Designing a minibinder against the preprotein translocase subunit SecB

How can a small protein grip a surface that mixes backbone hydrogen-bonding groups, oily side chains and charged lysines? Burying a polar group without a partner costs energy, while a nonpolar patch calls for a matching shape. This site on the preprotein translocase subunit SecB from Leptotrichia poses both problems. The structures and binding effects below come from a structure prediction model, so they are presumably sensible guesses, and none has been measured.

Target sequence: MDKIILTNYFVSEVSMKHLAGNQEKKDGKINLSVGSNEEVGKVKLGIEISDEYKEIKISIVGDFELLDSLDSQQKKELMVTDGAEMLYEYAKSYIASMTMFDKIPVMVNLPDVDFKKMYEDNNKK

Starting binder sequence: GKKKISAYRMQALFRLDDDGKVTITIEAEIELEVEVDDDDDEDADDLIFKLFDKLDKEMEKKLKKLQ

A model of the two together, with the target as the first chain:
Amino acid sequence: MDKIILTNYFVSEVSMKHLAGNQEKKDGKINLSVGSNEEVGKVKLGIEISDEYKEIKISIVGDFELLDSLDSQQKKELMVTDGAEMLYEYAKSYIASMTMFDKIPVMVNLPDVDFKKMYEDNNKK
Amino acid sequence: GKKKISAYRMQALFRLDDDGKVTITIEAEIELEVEVDDDDDEDADDLIFKLFDKLDKEMEKKLKKLQ
């Protein structure tokens, strides 16, 4: 039985801007908000990424069902790991699709991110 | 009775190196819990979404203090 199920999602914000070509590093930000009550869970995943040619921002919101037996900490952990990963996969597809027509060979592909490892590493400090 | 909404906000930086390896650093995180009356006049989705806006503002303040 799945502990967390994505029931709905939508892209709440997206932007793409061409840069003047002076960005030398590939970096970005992950902004994650999760919230829950006894009935529902919600995750908002915001991603900002820049490379030499583009600055892209996307925000995706997902609604989740979580097992009633989970406490609030367990729900948070699932939303920050499994939930975030589910939305991140949609973000990867969206960004790839929106950049594929601009210039060859320029295409922005989000890297793989292990949200579980990120969460676990942060909690070991 | 009252209902509880638990919320968490995190911002992380990532960098992609030349080998395609991702390095992630968590800059800041915020947790909060809010109690609301358990009447049925406001949708739970709306309440959580509004709390995300509050967390965004609090994160912005927290990050400015780190500079």

The 67-residue binder pairs its first strand with a SecB strand, backbone to backbone, while its second strand and first helix also meet the target. Target residues carry the label SecB, singly or as a group; all other residues, and all mutations, belong to the binder. Each mutant is compared with the reference, the best design so far.

Mutant 1. Problem: On the first strand, Ala7 grazes SecB Val34 and Gly35, Met10 lies against SecB Leu32 and Met118, and Gln11 meets SecB Asn31. On the second, Val22 touches SecB Pro111. What do p.Ala7Ile, p.Met10Tyr, p.Gln11Asn and p.Val22Tyr do? Solution: Predicted binding is about the same, and the starting design remains the reference. All four new residues keep the old partners, which suggests that these positions tolerate some change in size.

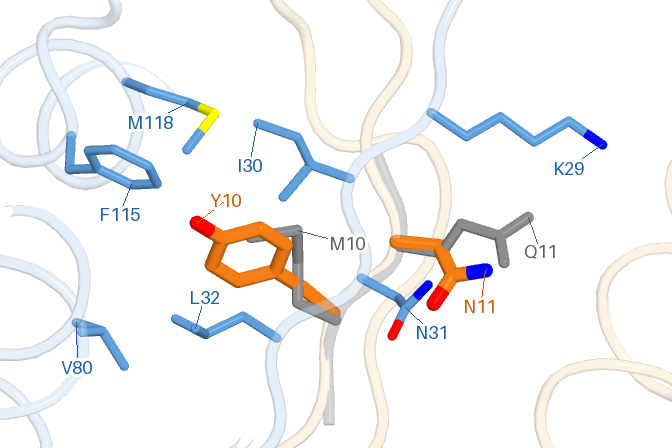
Mutations p.Met10Tyr and p.Gln11Asn, with old side chains in gray, new ones in orange, and target residues, including SecB Asn31, Leu32 and Met118, in blue. Only one of the repeated predictions is pictured each time, with dashes for its possible hydrogen bonds; the text follows the consensus of the predictions, so the two can differ.

Mutant 2. Problem: In the helix, Ala44 brushes SecB Asn37 and Val40, and Asp56 forms a salt bridge with SecB Lys44. Do p.Ala44Val and p.Asp56Glu matter? Solution: The mutant is predicted to bind more tightly and becomes the reference. Val44 still makes only glancing contact, and Glu56 keeps the bridge. Elsewhere, Leu13 and Arg15 gain contact with SecB Asp27, while Leu16 loses a backbone hydrogen bond. The longer glutamate may reach the lysine more comfortably, but neither mutation is tested alone.

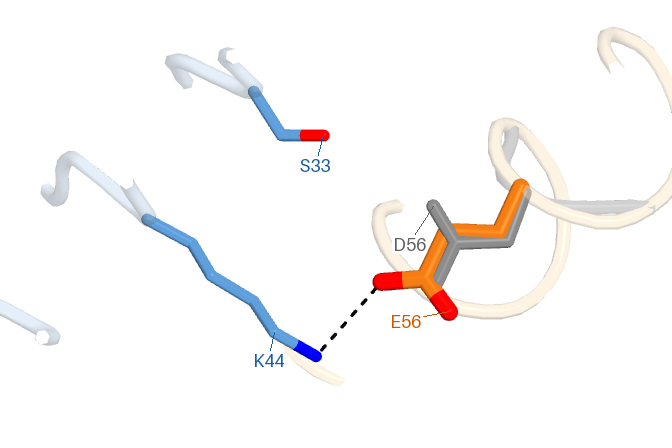
Mutation p.Asp56Glu beside SecB Ser33 and Lys44.

Mutant 3. Problem: On the first strand, Arg9 hydrogen-bonds to SecB Asn31 and Ser33, and Leu16 skims SecB Lys25 and Pro111. Glu31 on the second strand forms a salt bridge with SecB Lys76, as does Asp45 in the helix with SecB Lys42. What follows from p.Arg9Tyr, p.Leu16Lys, p.Glu31Arg and p.Asp45Ser? Solution: Together they are predicted to impair binding severely, and are dropped. Tyr9 hydrogen-bonds to SecB Asn31 and Ser45 to SecB Lys42, while Lys16 makes little contact. Both salt bridges vanish, and Arg31 puts a positive charge near SecB Lys76, so poorer charge matching is a plausible cause.

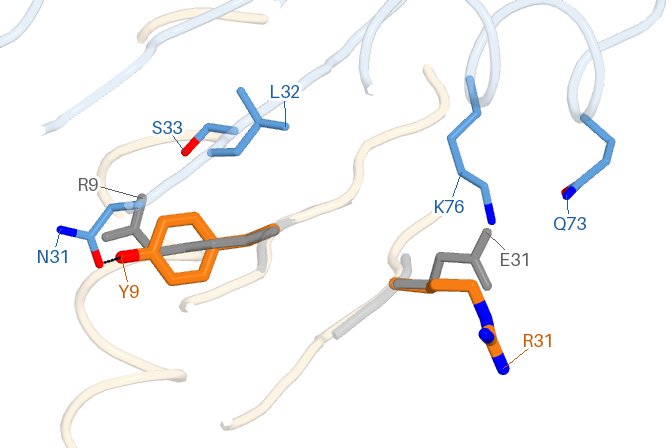
Mutations p.Arg9Tyr and p.Glu31Arg with SecB Asn31, Ser33 and Lys76.

Mutant 4. Problem: Two first-strand rings face the target, Tyr8 against SecB Val34, Lys76 and Val80, and Phe14 against SecB Gly28, Lys29, Ile30, Ile49 and Pro111. Phe52 in the helix covers SecB Ser33 to Gly35, Lys42 and Lys44, and Glu31 pairs with SecB Lys76. How do p.Tyr8Ile, p.Phe14Gln, p.Glu31Arg and p.Phe52Leu fare? Solution: This mutant is predicted to bind far more weakly, so the reference stands. Ile8 misses SecB Val80, Gln14 gives up SecB Lys29, Ile30 and Ile49, Leu52 covers less, and Arg31 forms no bridge. Lost nonpolar packing probably contributes, though no single mutation can be blamed.

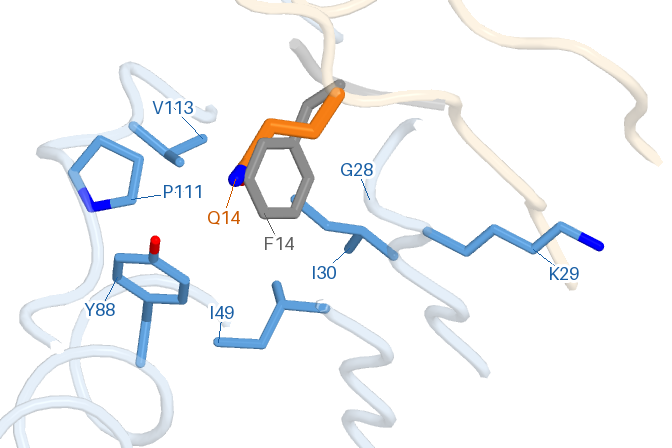
Mutation p.Phe14Gln among SecB Gly28, Ile30, Ile49 and Pro111.

Mutant 5. Problem: Leu13 on the first strand rests on SecB Asp27 and Lys29, and Glu31 bridges to SecB Lys76. What comes of p.Leu13Lys and p.Glu31Tyr? Solution: Little change in binding is predicted, and neither is kept. Lys13 gains a salt bridge with SecB Asp27, while Tyr31 only grazes SecB Ser72 and Lys76. One bridge may offset the other, or both may be worth little.

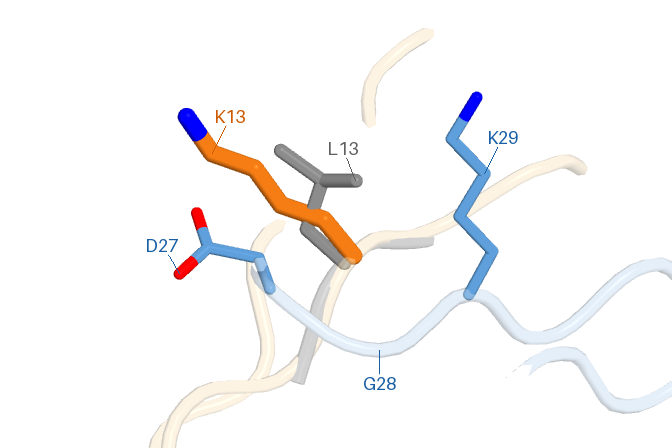
Mutation p.Leu13Lys near SecB Asp27, Gly28 and Lys29.

Mutant 6. Problem: Tyr8 lies on SecB Val34, Lys76 and Val80, and farther along the strand Arg15 forms a salt bridge with SecB Asp27. What happens with p.Tyr8Gly and p.Arg15Ile? Solution: The pair is predicted to diminish binding and is set aside. Gly8 keeps the backbone hydrogen bond to SecB Val34 but has no side chain to pack, and Ile15 trades the bridge for contact with SecB Lys25. Either loss could matter, and flexible glycine may also loosen the strand.

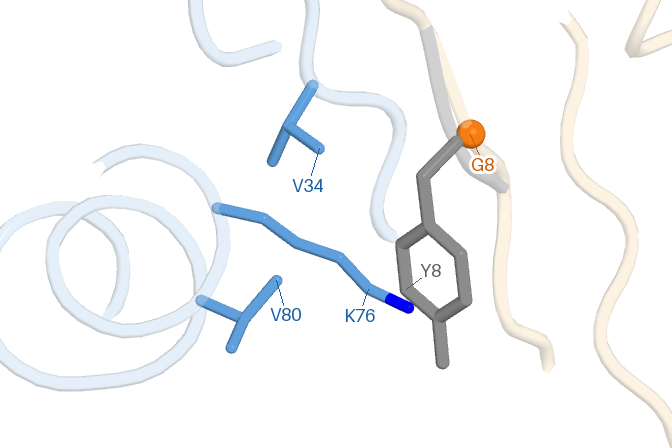
Mutation p.Tyr8Gly with SecB Val34, Lys76 and Val80.

Mutant 7. Problem: Arg9 hydrogen-bonds to SecB Asn31 and Ser33, Gln11 touches SecB Asn31, Ala12 pairs its backbone with SecB Ile30, and Val44 brushes SecB Asn37 and Val40. What should we expect of p.Arg9Met, p.Gln11Arg, p.Ala12Leu and p.Val44Ile? Solution: Predicted binding holds roughly steady, and the reference is unchanged. Arg11 hydrogen-bonds to SecB Asn31, Leu12 reaches SecB Ile30 and Met118, and Ile44 settles against SecB Asn37 and Val40. However, position 9 loses its hydrogen bonds and Met10 its packing, so gains and losses may cancel.

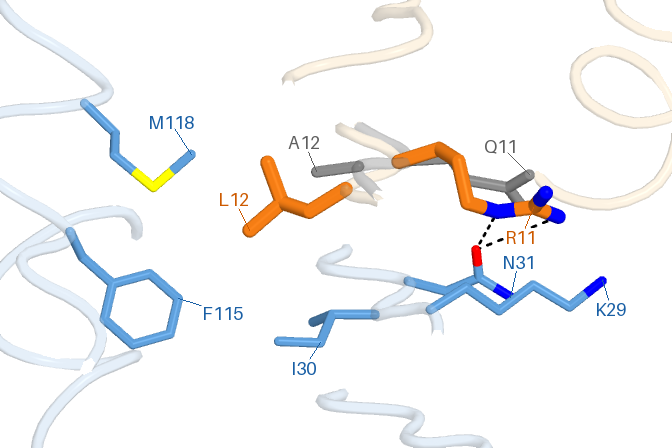
Mutations p.Ala12Leu and p.Gln11Arg beside SecB Lys29, Ile30, Asn31 and Met118.

Mutant 8. Problem: Early in the first strand, Ile5 lightly touches SecB Ser36 and Asn37, while Tyr8 sits on SecB Val34, Lys76 and Val80. What is the effect of p.Ile5Glu and p.Tyr8Phe? Solution: They are predicted to impair binding greatly and are discarded. Glu5 meets SecB Asn37 and Phe8 keeps the tyrosine's partners, so the contacts do not explain the result. The mutant lacking the entire ring suffers less, which casts some suspicion on Glu5, a poorer strand former than isoleucine.

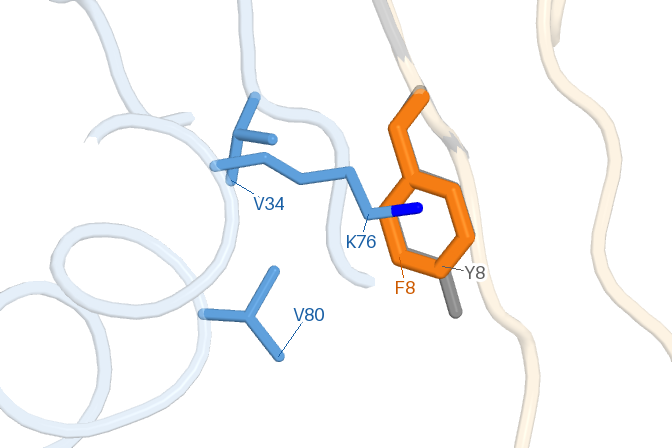
Mutation p.Tyr8Phe against SecB Val34, Lys76 and Val80.

Mutant 9. Problem: Gln11 meets SecB Asn31, Leu16 skims SecB Lys25 and Pro111, and Ile24 on the second strand lies against SecB Val113 and Met118. Asp40, in a loop, has no lasting target contact. Where do p.Gln11Arg, p.Leu16Ile, p.Ile24Met and p.Asp40Ser lead? Solution: The set is predicted to boost binding, and all four enter the reference. Arg11 hydrogen-bonds to SecB Asn31 and lies along SecB Lys29 despite their like charges. Ile16 rests on SecB Pro111 and restores the backbone bond to SecB Lys26, while Met24 extends its reach to SecB Ile30. A closer nonpolar fit and longer strand pairing are plausible reasons, but the credit stays with the group.

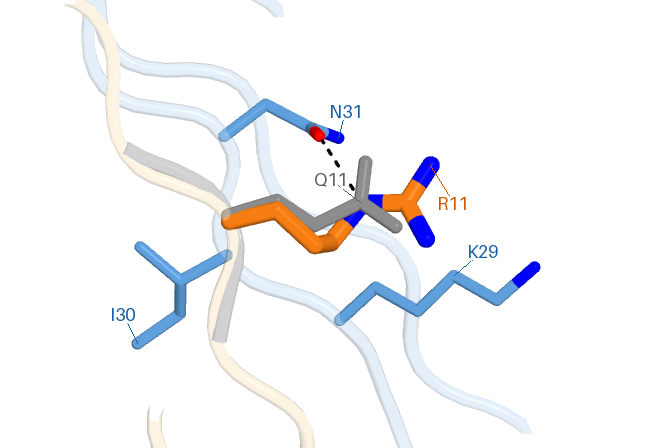
Mutation p.Gln11Arg with SecB Lys29, Ile30 and Asn31.

Mutant 10. Problem: Lys3 on the first strand grazes SecB Glu38, and Ile48 in the helix presses on SecB Gly35 and Lys42. How does the binder take p.Lys3Asn and p.Ile48Asn? Solution: It is predicted to bind much more weakly, and the reference stays. Asn3 finds no steady partner, Asn48 loses SecB Gly35, and neighboring Phe49 slips off SecB Lys42. Glycine leaves room that a bulky nonpolar side chain can fill, so position 48 is the likelier cause.

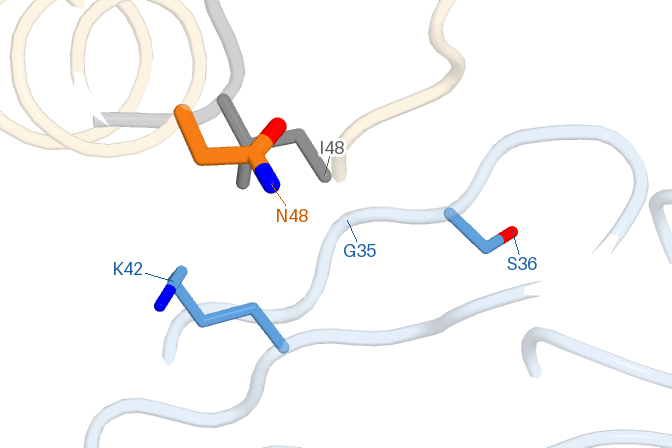
Mutation p.Ile48Asn near SecB Gly35, Ser36 and Lys42.

Mutant 11. Problem: Phe14 contacts SecB Asp27 to Ile30, Ile49 and Pro111, and Phe52 covers SecB Ser33 to Gly35, Lys42 and Lys44. Asp45 and Glu56 form salt bridges with those two lysines. What about p.Phe14Asp, p.Asp45Thr, p.Phe52Ala and p.Glu56Asp? Solution: These are predicted to diminish binding sharply and are not carried forward. The binder cannot be placed reliably on the target, so there are no new contacts to read. Losing two large rings is a reasonable explanation, especially as the starting design accommodates Asp56.

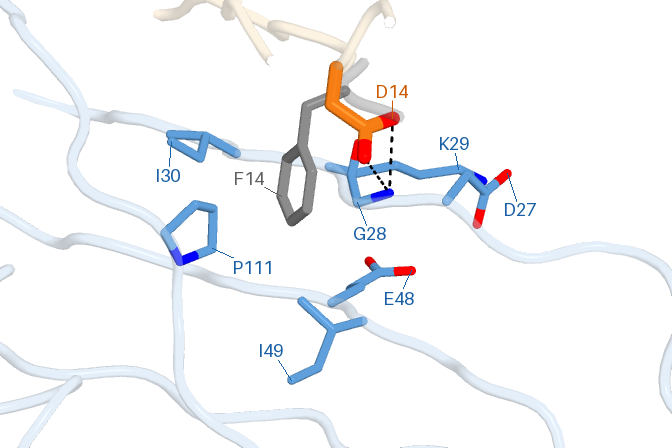
Mutation p.Phe14Asp with SecB Asp27, Ile30, Ile49 and Pro111.

Mutant 12. Problem: Lys4 on the first strand brushes SecB Ser36 and Asn37. Tyr8 touches SecB Val34, Lys76 and Val80, Met24 touches SecB Ile30, Val113 and Met118, and Ile48 touches SecB Gly35 and Lys42. What do p.Lys4His, p.Tyr8Trp, p.Met24Ala and p.Ile48Asp bring? Solution: The mutant is predicted to bind far more weakly and is left behind. His4 stays peripheral and Trp8 adds SecB Leu32 and Tyr119, but Ala24 retains only SecB Met118 and Asp48 loses steady contact altogether. The packing lost at positions 24 and 48 probably outweighs anything the larger ring offers.

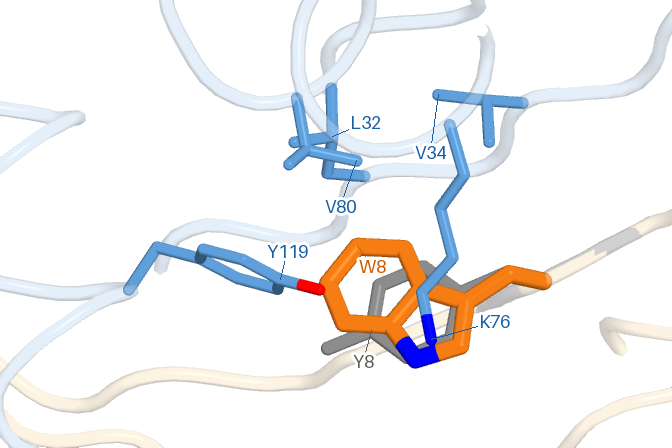
Mutation p.Tyr8Trp among SecB Leu32, Val34, Lys76, Val80 and Tyr119.

Mutant 13. Problem: Lys3 just reaches SecB Glu38, and Phe49 in the helix leans on SecB Lys42 and Val61. Do p.Lys3Val and p.Phe49Tyr shift the balance? Solution: Binding is predicted to stay much as it is, so neither is adopted. Val3 grazes SecB Asn37, and Tyr49 keeps only SecB Lys42. Lys3 appears dispensable, which supports the suspicion that Asn48 harms mutant 10.

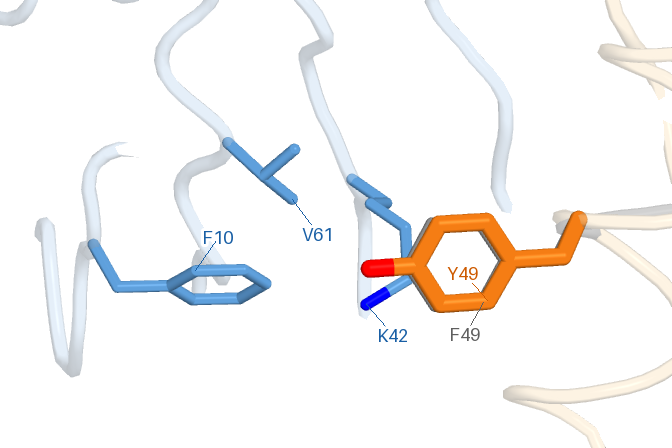
Mutation p.Phe49Tyr beside SecB Phe10, Lys42 and Val61.

Mutant 14. Problem: Met10 lies against SecB Leu32 and Met118, and Ile16 engages SecB Lys26 and Pro111. Glu31 bridges to SecB Lys76, and Asp45 to SecB Lys42. What results from p.Met10Tyr, p.Ile16Val, p.Glu31Ala and p.Asp45Glu? Solution: The mutant is predicted to bind about as well, leaving the reference in place. Tyr10 keeps both partners, Val16 and Ala31 have no steady contact, and Glu45 touches SecB Lys42 without bridging. These bridges seem to contribute little, so their loss alone is unlikely to explain mutant 3.

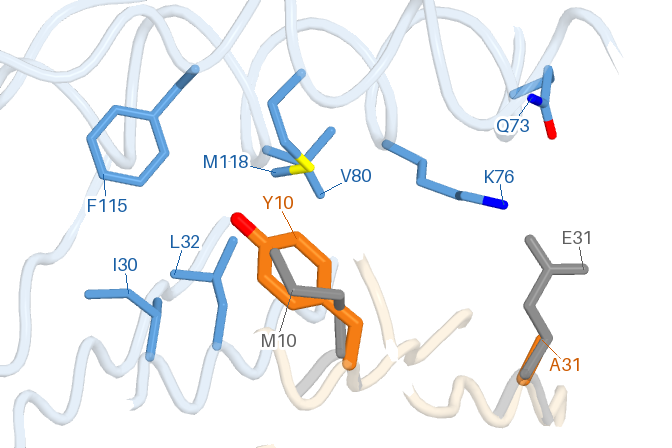
Mutations p.Met10Tyr and p.Glu31Ala with SecB Leu32, Lys76 and Met118.

Mutant 15. Problem: Ile16 pairs its backbone with SecB Lys26 and rests on SecB Pro111, while Glu29 on the second strand hydrogen-bonds to SecB Asn122. How do p.Ile16Ala and p.Glu29Asp compare? Solution: No clear change in binding is predicted, and the reference carries on. Ala16 still touches the proline but loses the backbone bond, and Asp29 scarcely reaches the asparagine. Neither hydrogen bond appears essential, which cautions against crediting Ile16 for mutant 9.

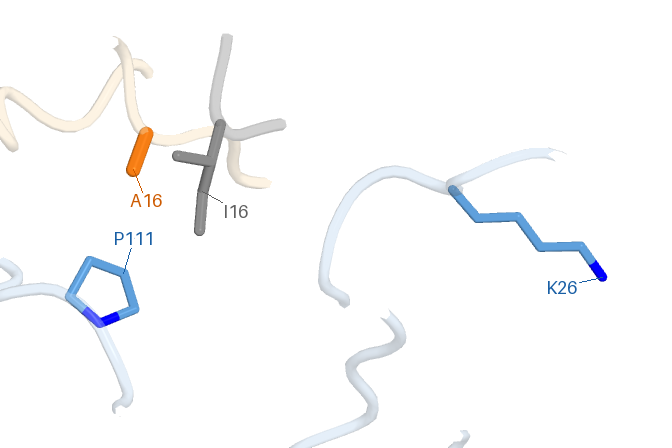
Mutation p.Ile16Ala near SecB Lys26 and Pro111.

Mutant 16. Problem: Lys4 skims SecB Ser36 and Asn37, Met10 meets SecB Leu32 and Met118, Phe14 occupies the patch around SecB Ile30, Ile49 and Pro111, and Phe49 touches SecB Lys42 and Val61. What follows from p.Lys4Arg, p.Met10Glu, p.Phe14Asn and p.Phe49Leu? Solution: The combination is predicted to impair binding and is not kept. Arg4 stays peripheral, Glu10 loses SecB Met118, Asn14 holds only SecB Gly28, and Leu49 loses SecB Val61. Ile16 and Val22 also leave SecB Pro111. Polar side chains at positions 10 and 14 probably suit these oily surfaces poorly.

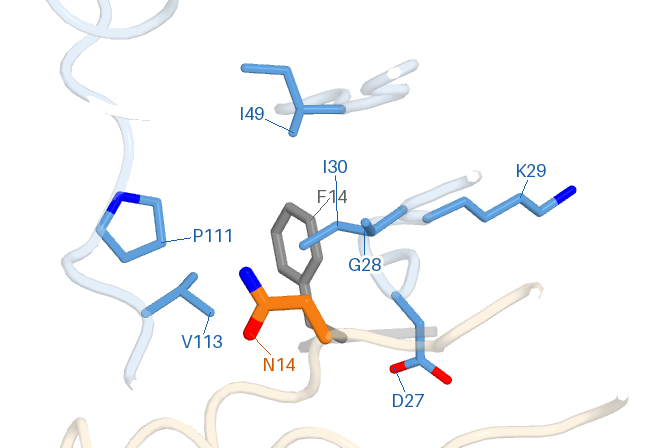
Mutation p.Phe14Asn among SecB Gly28, Ile30, Ile49 and Pro111.

The best design overall is mutant 9, which carries p.Gln11Arg, p.Leu16Ile, p.Ile24Met and p.Asp40Ser along with the earlier p.Ala44Val and p.Asp56Glu. It is predicted to bind more tightly than the start, and its interface is modelled with confidence.

Final binder sequence: GKKKISAYRMRALFRIDDDGKVTMTIEAEIELEVEVDDDSDEDVDDLIFKLFDKLEKEMEKKLKKLQ

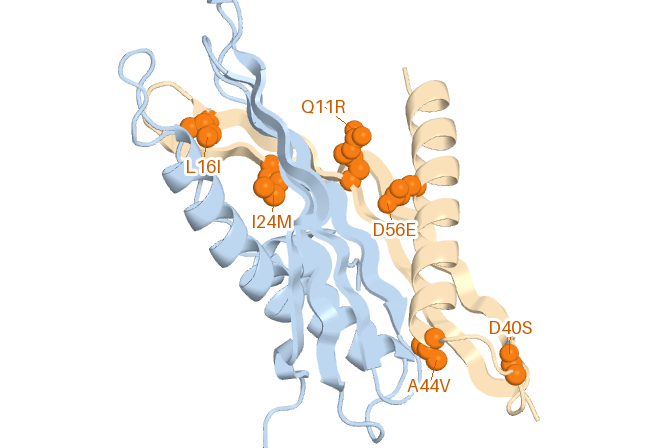
The whole final complex, with SecB in pale blue, the binder in pale orange, and side chains that differ from the start as orange spheres.

What, then, does this target want? The predictions favor a strand whose backbone, at positions 6, 8, 10, 12 and 14, pairs with SecB Ser36, Val34, Leu32, Ile30 and Gly28. Around it they favor substantial nonpolar side chains: Phe14 against SecB Ile30, Ile49 and Pro111, Met24 against SecB Val113 and Met118, methionine or tyrosine at position 10, and Ile48 and Phe52 over SecB Gly35 and Lys42. Tyrosine is the safest choice at position 8, although every replacement is tested alongside other mutations. Arg11 beside SecB Asn31 and Glu56 beside SecB Lys44 belong to favored combinations, with their individual shares unknown.

The predictions allow more freedom at positions 3, 16 and 29, and accept alanine or tyrosine at position 31. They disfavor combinations that put polar or charged residues at 14 or 48, shrink 24 or 52, introduce glutamate at 5, or place arginine at 31.